The target is poly(A) polymerase from a Clostridiaceae bacterium, possibly a single domain of it.

Target sequence: MKKIKIKKVNIDAFIAALDNCKGNVWLTTDEGDKYNLRSKLSQLVGLSSILKGADIVDAELLIENEEDAPILLTHLMYG

Starting nanobody sequence: DVQLVESGGGLVQPGGSLRLSCAASGDILSNYSVGWYRQAPGKQRELVATIIRGDRTAPADSVKGRFTISRDNAKNTVYLQMNSLRPEDTAVYYCNAWPHGSGNPRPGYWGQGTLVTVSS

Here is the predicted structure of the unmutated complex.
């Protein structure tokens, strides 16, 4: 399982990048909550708390399939 | 703060439809993410649909394809359209709201809710 942090990214680019992942990707909060971003309901609830305008700000992710990390980072570099 | 009132519940046969309303006063609801929740007797309250900034929506898996959440900004109202209703959808339905980008889904005041009964 790999941790990554994303300072700022467009929400549409982020959701599109998640659609390319194969395993679970968790959004974690300072309060210790975890939202499975592979579930659309949980994804939207989790993202609602860090969505500023059109951008996701200060996202902390736990990536279960480590091959998904470069996939996410590659998509977010062009977003 | 936003004040919310649920309405639209009632008795319906299996396979029927209802539209629930979550009407807001005090503040503009389009500045808030909204969740529809339900609580059946003896069960915990569960989220069944949400709408967040940009009118992005998702239902819970248990109601996917049957329930749709939507917003009408002119009426300061969020709706839950419930189709193909089943007896297991019987519950008191509540709406709740949290500000975009700065909140978590939090139970604020839970109003009385609106009762949906699905029975043959």
């Amino acid at each position: 399982m790999k941790k990554i942090k994303i300072k700022k990214v467009n929400i549409d680019a982020f959701i599109a990048a998640l659609d390319n992942c194969k395993g679970n990707v968790w959004l974690t909060t300072d309060e210790g909550d975890k939202y499975n971003l592979r579930s659309k309901l949980s994804q939207l609830v989790g993202l609602s708390s860090i969505l500023k305008g059109a951008d996701i700000v200060d996202a902390e992710l736990l990536i279960e399939n480590e091959e998904d990390a470069p996939i996410l980072l590659t998509h977010l570099m062009y977003g | 703060d936003v004040q919310l009132v649920e309405s639209g519940g009632g008795l319906v046969q299996p396979g029927g439809s209802l539209r629930l309303s979550c009407a807001a006063s005090g503040d503009i609801l389009s500045n808030y993410s909204v969740g529809w929740y339900r609580q059946a007797p003896g069960k915990q309250r569960e989220l069944v649909a949400t709408i967040i900034r940009g009118d992005r929506t998702a239902p819970a898996d248990s109601v996917k394809g049957r329930f749709t959440i939507s917003r009408d900004n002119a009426k300061n109202t969020v709706y839950l359209q419930m189709n193909s209703l089943r007896p297991e959808d019987t519950a008191v339905y509540y709406c709740n709201a949290w500000p975009h980008g700065s909140g978590n889904p939090r139970p604020g005041y839970w109003g009385q809710g609106t009762l949906v009964t699905v029975s043959s």

All structures and effects described here come from computation, not experiment, and residues are numbered sequentially along each chain.

The T50H/I52H/R56M variant is thought to leave the binder far less able to bind the target. In the starting design, T50 and I52 of CDR2 lie against the target's helical residue L44, while R56 forms a salt bridge with target D12. The variant has no reliable pose, so the cause is uncertain, but polar histidines may suit this nonpolar surface poorly, and methionine cannot pair with an acid.

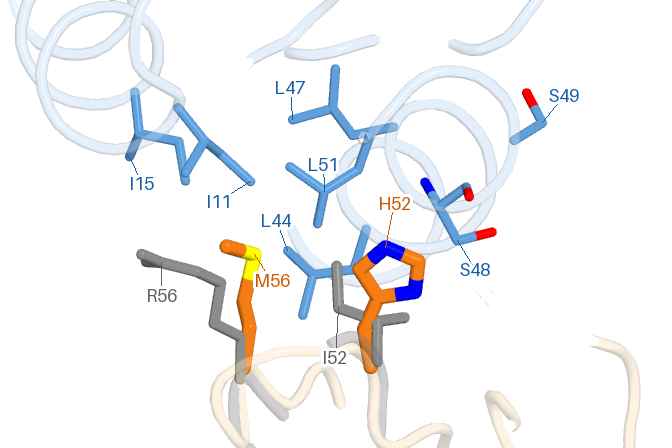
I52H and R56M, with the variant laid onto the earlier pose near target I11, I15 and L44, showing old side chains in gray, new ones in orange and target residues in blue. Dashes in these pictures mark polar contacts in a single prediction; some don't hold up in repeat predictions, and the text doesn't count them.

Carrying R53D/P59Y/R106S, the binder is predicted to attach much less firmly. R53 rests on the target's loop residues L51 and G53, whereas the short, acidic aspartate only grazes L51. The binder's G101 also loses its backbone hydrogen bond to target K52. Positions 59 and 106 have little contact before or after, which makes aspartate a plausible but unproven cause.

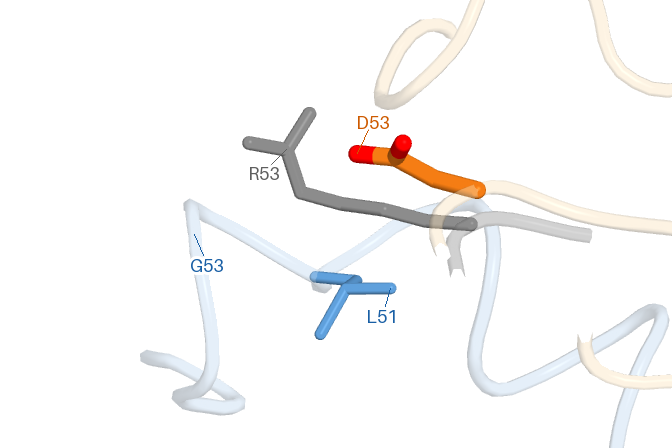
R53D beside target L51 and G53.

With T50F/W98T/N104V, predicted binding improves, and this design becomes the incumbent. F50 covers target L44, V45 and S48, giving up threonine's contact with L41. In CDR3, V104 settles against target E31, H100 meets S48 and L51, and G101 gains a backbone hydrogen bond to L51, although the bond from W98 to S48 disappears. An aromatic ring suits the largely nonpolar helix face, but no single substitution can be credited.

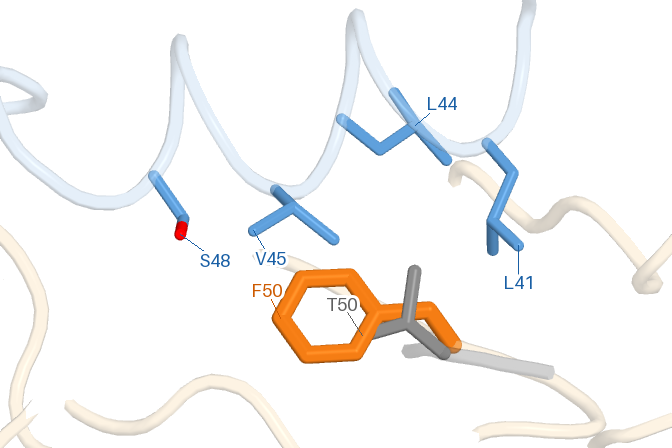
T50F with target L41, L44, V45 and S48.

The I52D/R53V/P105W variant is expected to be much less able to bind. Aspartate gives up the packing of I52 on target L44, and V53 has no lasting contact with the target. W105 gains contact with target V45 and S49, evidently without compensating. A charge beside the leucine is a likely liability.

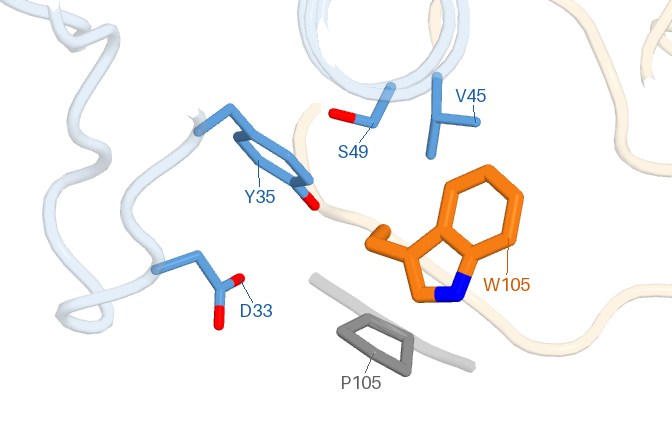
P105W near target D33, Y35, V45 and S49.

Carrying F50Y/R53Y/G101D, the binder is predicted to attach less firmly. Y50 keeps the ring's contacts and adds a hydrogen bond to target S48, while Y53 shifts to target I11 and A54. D101, however, loses glycine's backbone hydrogen bonds to target S48 and L51, and the binder's G103 loses its bond to S49. This loosening of CDR3 may outweigh the gains.

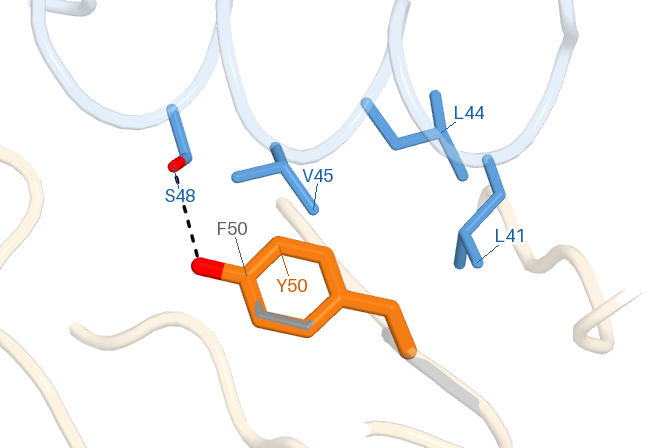
F50Y with target L41, L44, V45 and S48.

With F50W/I52L/G103R, predicted binding holds roughly steady, so the incumbent stays. W50 covers the same residues as phenylalanine, and L52 extends from target L44 to S48 and L51. R103 trades a backbone bond to target S49 for a salt bridge with E31, while R53 leaves target G53 and pairs with D12. Other large nonpolar side chains thus appear acceptable at 50 and 52, at least in this combination.

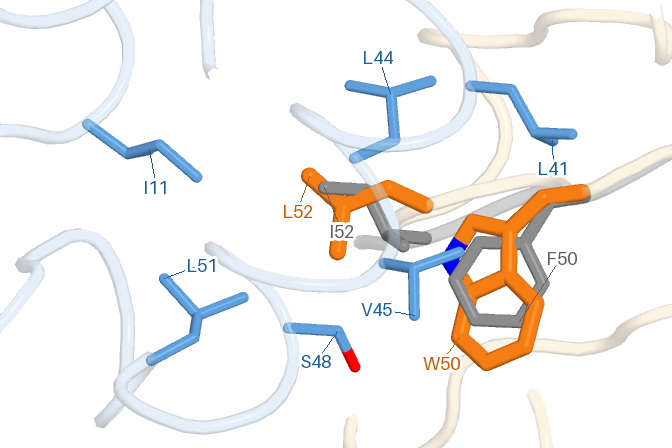
F50W and I52L among target I11, L44, V45, S48 and L51.

The I52L/R56H/A58E variant is thought to leave the binder far less able to bind. Leucine again packs broadly and was tolerated in the previous design, so suspicion falls on the other substitutions. H56 replaces the salt bridge to target D12 with a hydrogen bond. E58 retains alanine's contacts with target K40 and L41 but brings a charge beside that leucine. Either change could be costly.

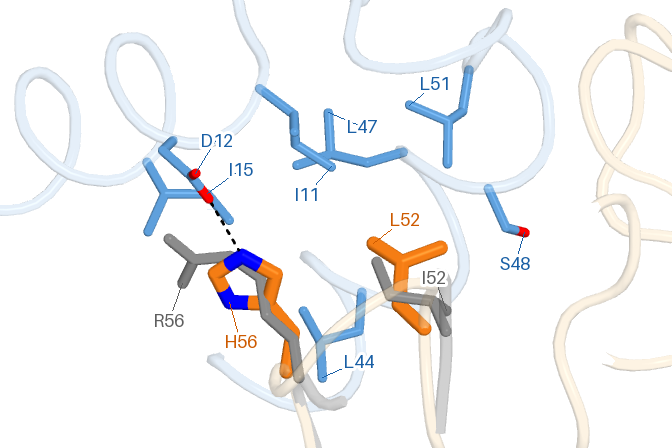
I52L and R56H near target I11, D12, I15 and L44.

Carrying T57S, the binder is expected to attach about as firmly as the incumbent, which is retained. Both side chains merely brush target L44, so the lost methyl group probably contributes little.

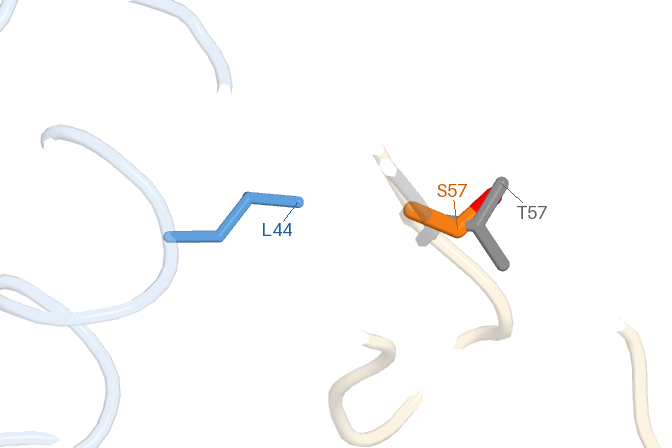
T57S beside target L44.

With H100F, predicted binding weakens. Histidine lies against target S48 and L51, whereas phenylalanine keeps only the leucine contact. A ring with polar nitrogens may suit this border between helix and loop better, although the contacts alone do not establish why.

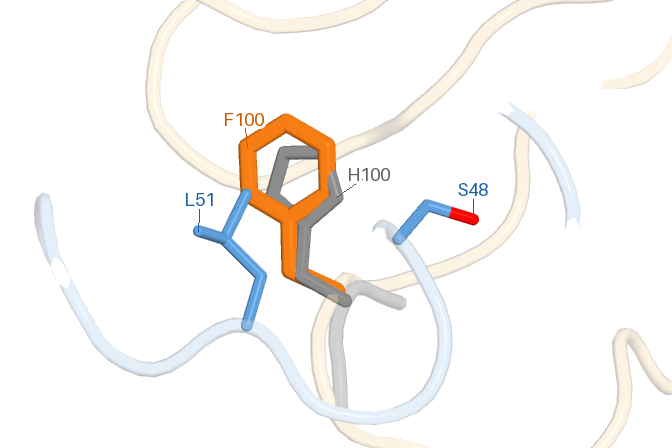
H100F with target S48 and L51.

The I52S variant is predicted to be far less able to bind, and it has no dependable pose. Because the substitution stands alone, it isolates the importance of position 52. A small, polar serine presumably cannot replace the hydrocarbon that isoleucine lays against target L44.

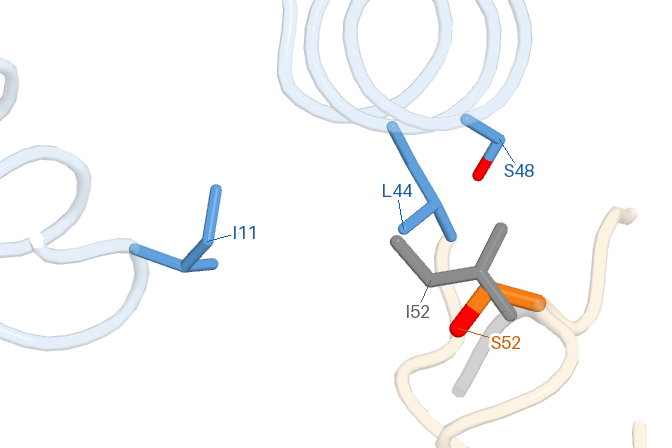
I52S near target I11, L44 and S48.

Carrying G101R, the binder is modelled as attaching with about equal firmness, and the substitution is not kept. Arginine preserves the backbone bond to target L51, packs against I50 and V57, and forms a salt bridge with D58. These gains may be offset by the lost backbone bonds from binder position 101 to target S48 and from G103 to S49.

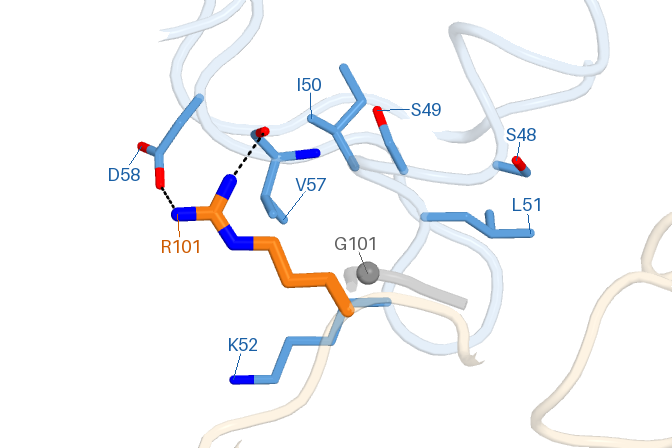
G101R among target S48, I50, L51, V57 and D58.

With S33N/P59M/V104H, predicted binding weakens sharply. Binder positions 33, in CDR1, and 59 remain marginal to the interface. H104 loses valine's contact with target E31, and the binder's R53 comes away from L51 and G53. The damage thus extends beyond the substituted sites, and the contacts do not single out a cause.

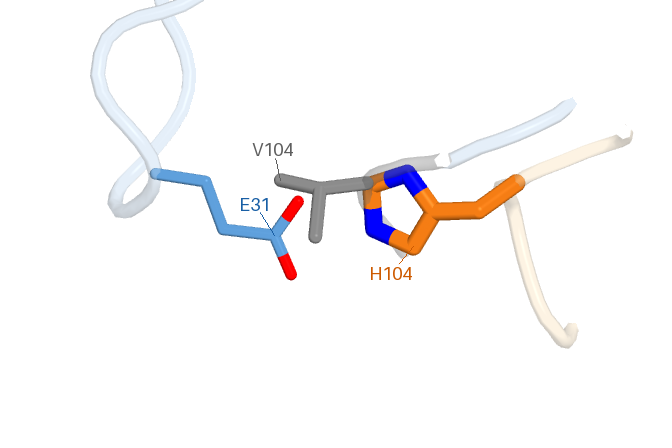
V104H near target E31, with the old binder laid onto the new pose.

The F50T/R53D/H100R variant is thought to be much less able to bind, and no trustworthy pose emerges. It removes the ring covering target L44 and V45 and puts charged substitutes in the positions that meet L51. The starting design has a pose with T50, so that reversion alone is unlikely to explain the result.

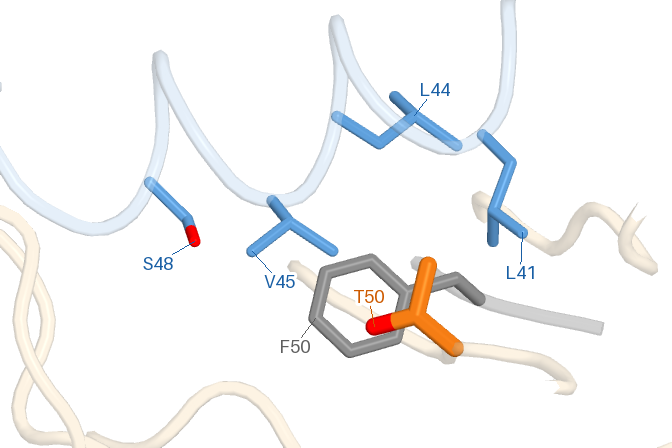
F50T with target L41, L44, V45 and S48.

Carrying G103P, the binder is predicted to attach more firmly, and this design becomes the incumbent. Proline gives up glycine's backbone bond to target S49 and packs against E31. The binder's V104 now meets target V45 and R53 reaches A54, although H100 loses contact with S48. Proline restricts the backbone, so it may hold CDR3 in a shape that fits the target.

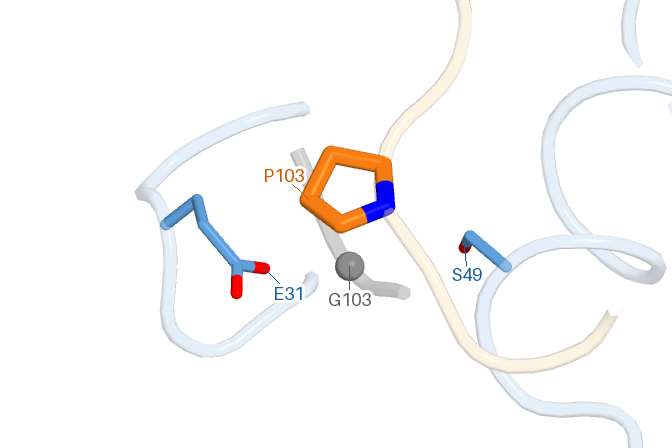
G103P between target E31 and S49.

With I52S, now made on the proline-containing incumbent, predicted binding again falls steeply and the pose cannot be placed with confidence. The change in CDR3 apparently cannot make up for losing the nonpolar contact with target L44.

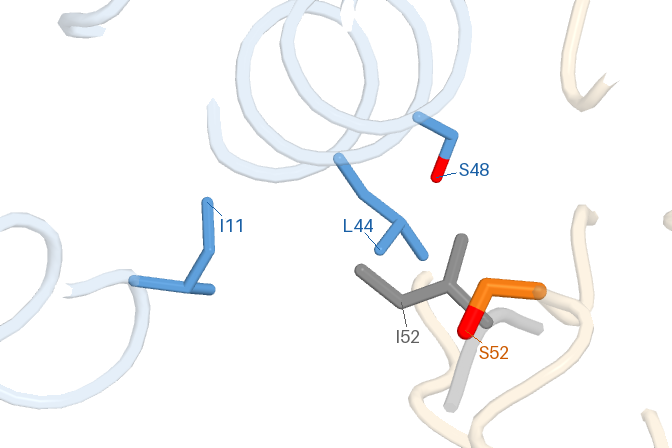
I52S in the P103 background, near target I11, L44 and S48.

The S102D variant is expected to leave the binder about as able to bind, and the incumbent stands. Like serine, aspartate only skims target S48 and S49. An acid is probably tolerated here because it lies at the edge of the interface.

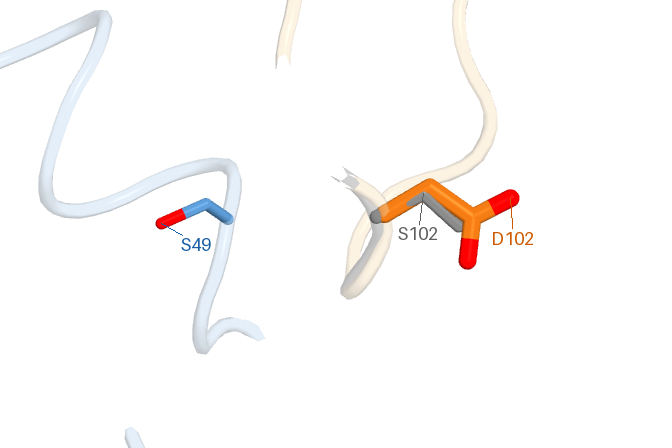
S102D beside target S49.

Carrying R53N, the binder is predicted to attach with much the same firmness, so arginine stays. Asparagine loses the packing on target L51, G53 and A54 and the hydrogen bond to the G53 backbone, while the binder's R56 shifts from target I15 to I11. Arginine's contacts therefore seem dispensable. The earlier losses with R53D may reflect its negative charge or the accompanying substitutions.

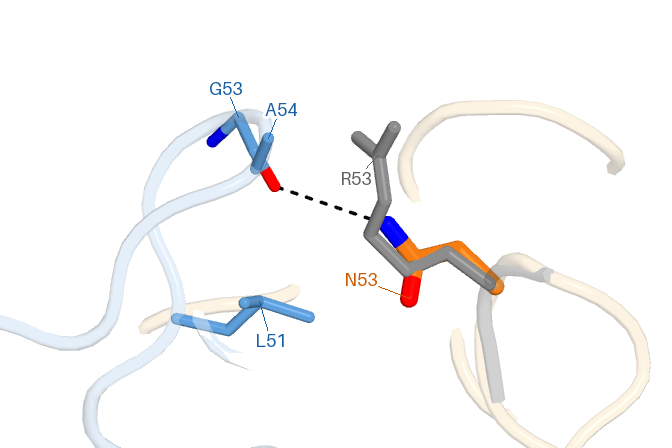
R53N with target L51, G53 and A54.

The best design overall carries T50F/W98T/G103P/N104V. It has a confidently modelled interface and is predicted to bind better than the starting nanobody.

Final sequence: DVQLVESGGGLVQPGGSLRLSCAASGDILSNYSVGWYRQAPGKQRELVAFIIRGDRTAPADSVKGRFTISRDNAKNTVYLQMNSLRPEDTAVYYCNATPHGSPVPRPGYWGQGTLVTVSS

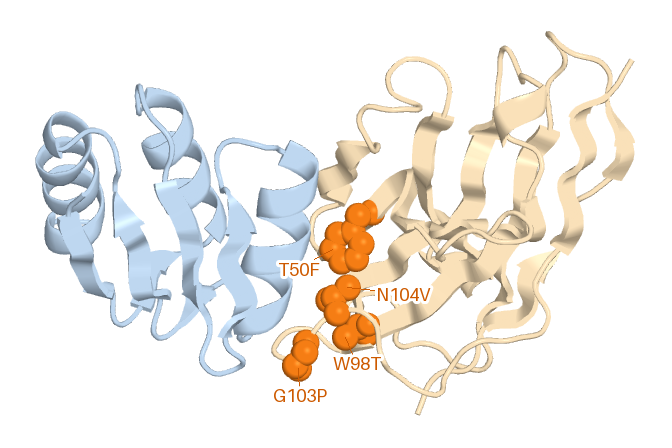
The whole final complex, with the target in pale blue, the binder in pale orange and side chains that differ from the start as orange spheres.

The predictions favor a binder that covers the target's helix face at L41, L44, V45 and S48 with nonpolar side chains. The clearest requirement is at binder position 52, where isoleucine serves and leucine appears acceptable. Position 50 seems to suit an aromatic ring, with L47 and A58 covering target L41. Arginine at 56, paired with target D12, is worth keeping, although it is never changed alone.

In CDR3, the predictions favor histidine at 100 against target L51, backbone hydrogen bonds from position 101 to S48 and L51, proline at 103 against E31, and valine at 104 against V45. Binder positions 57 and 102 accept the changes tried, and 53 accepts asparagine. The substitutions most clearly to avoid are serine at 52 and phenylalanine at 100. Acids at 52, 53, 58 and 101 are also suspect, though each appears only alongside other changes.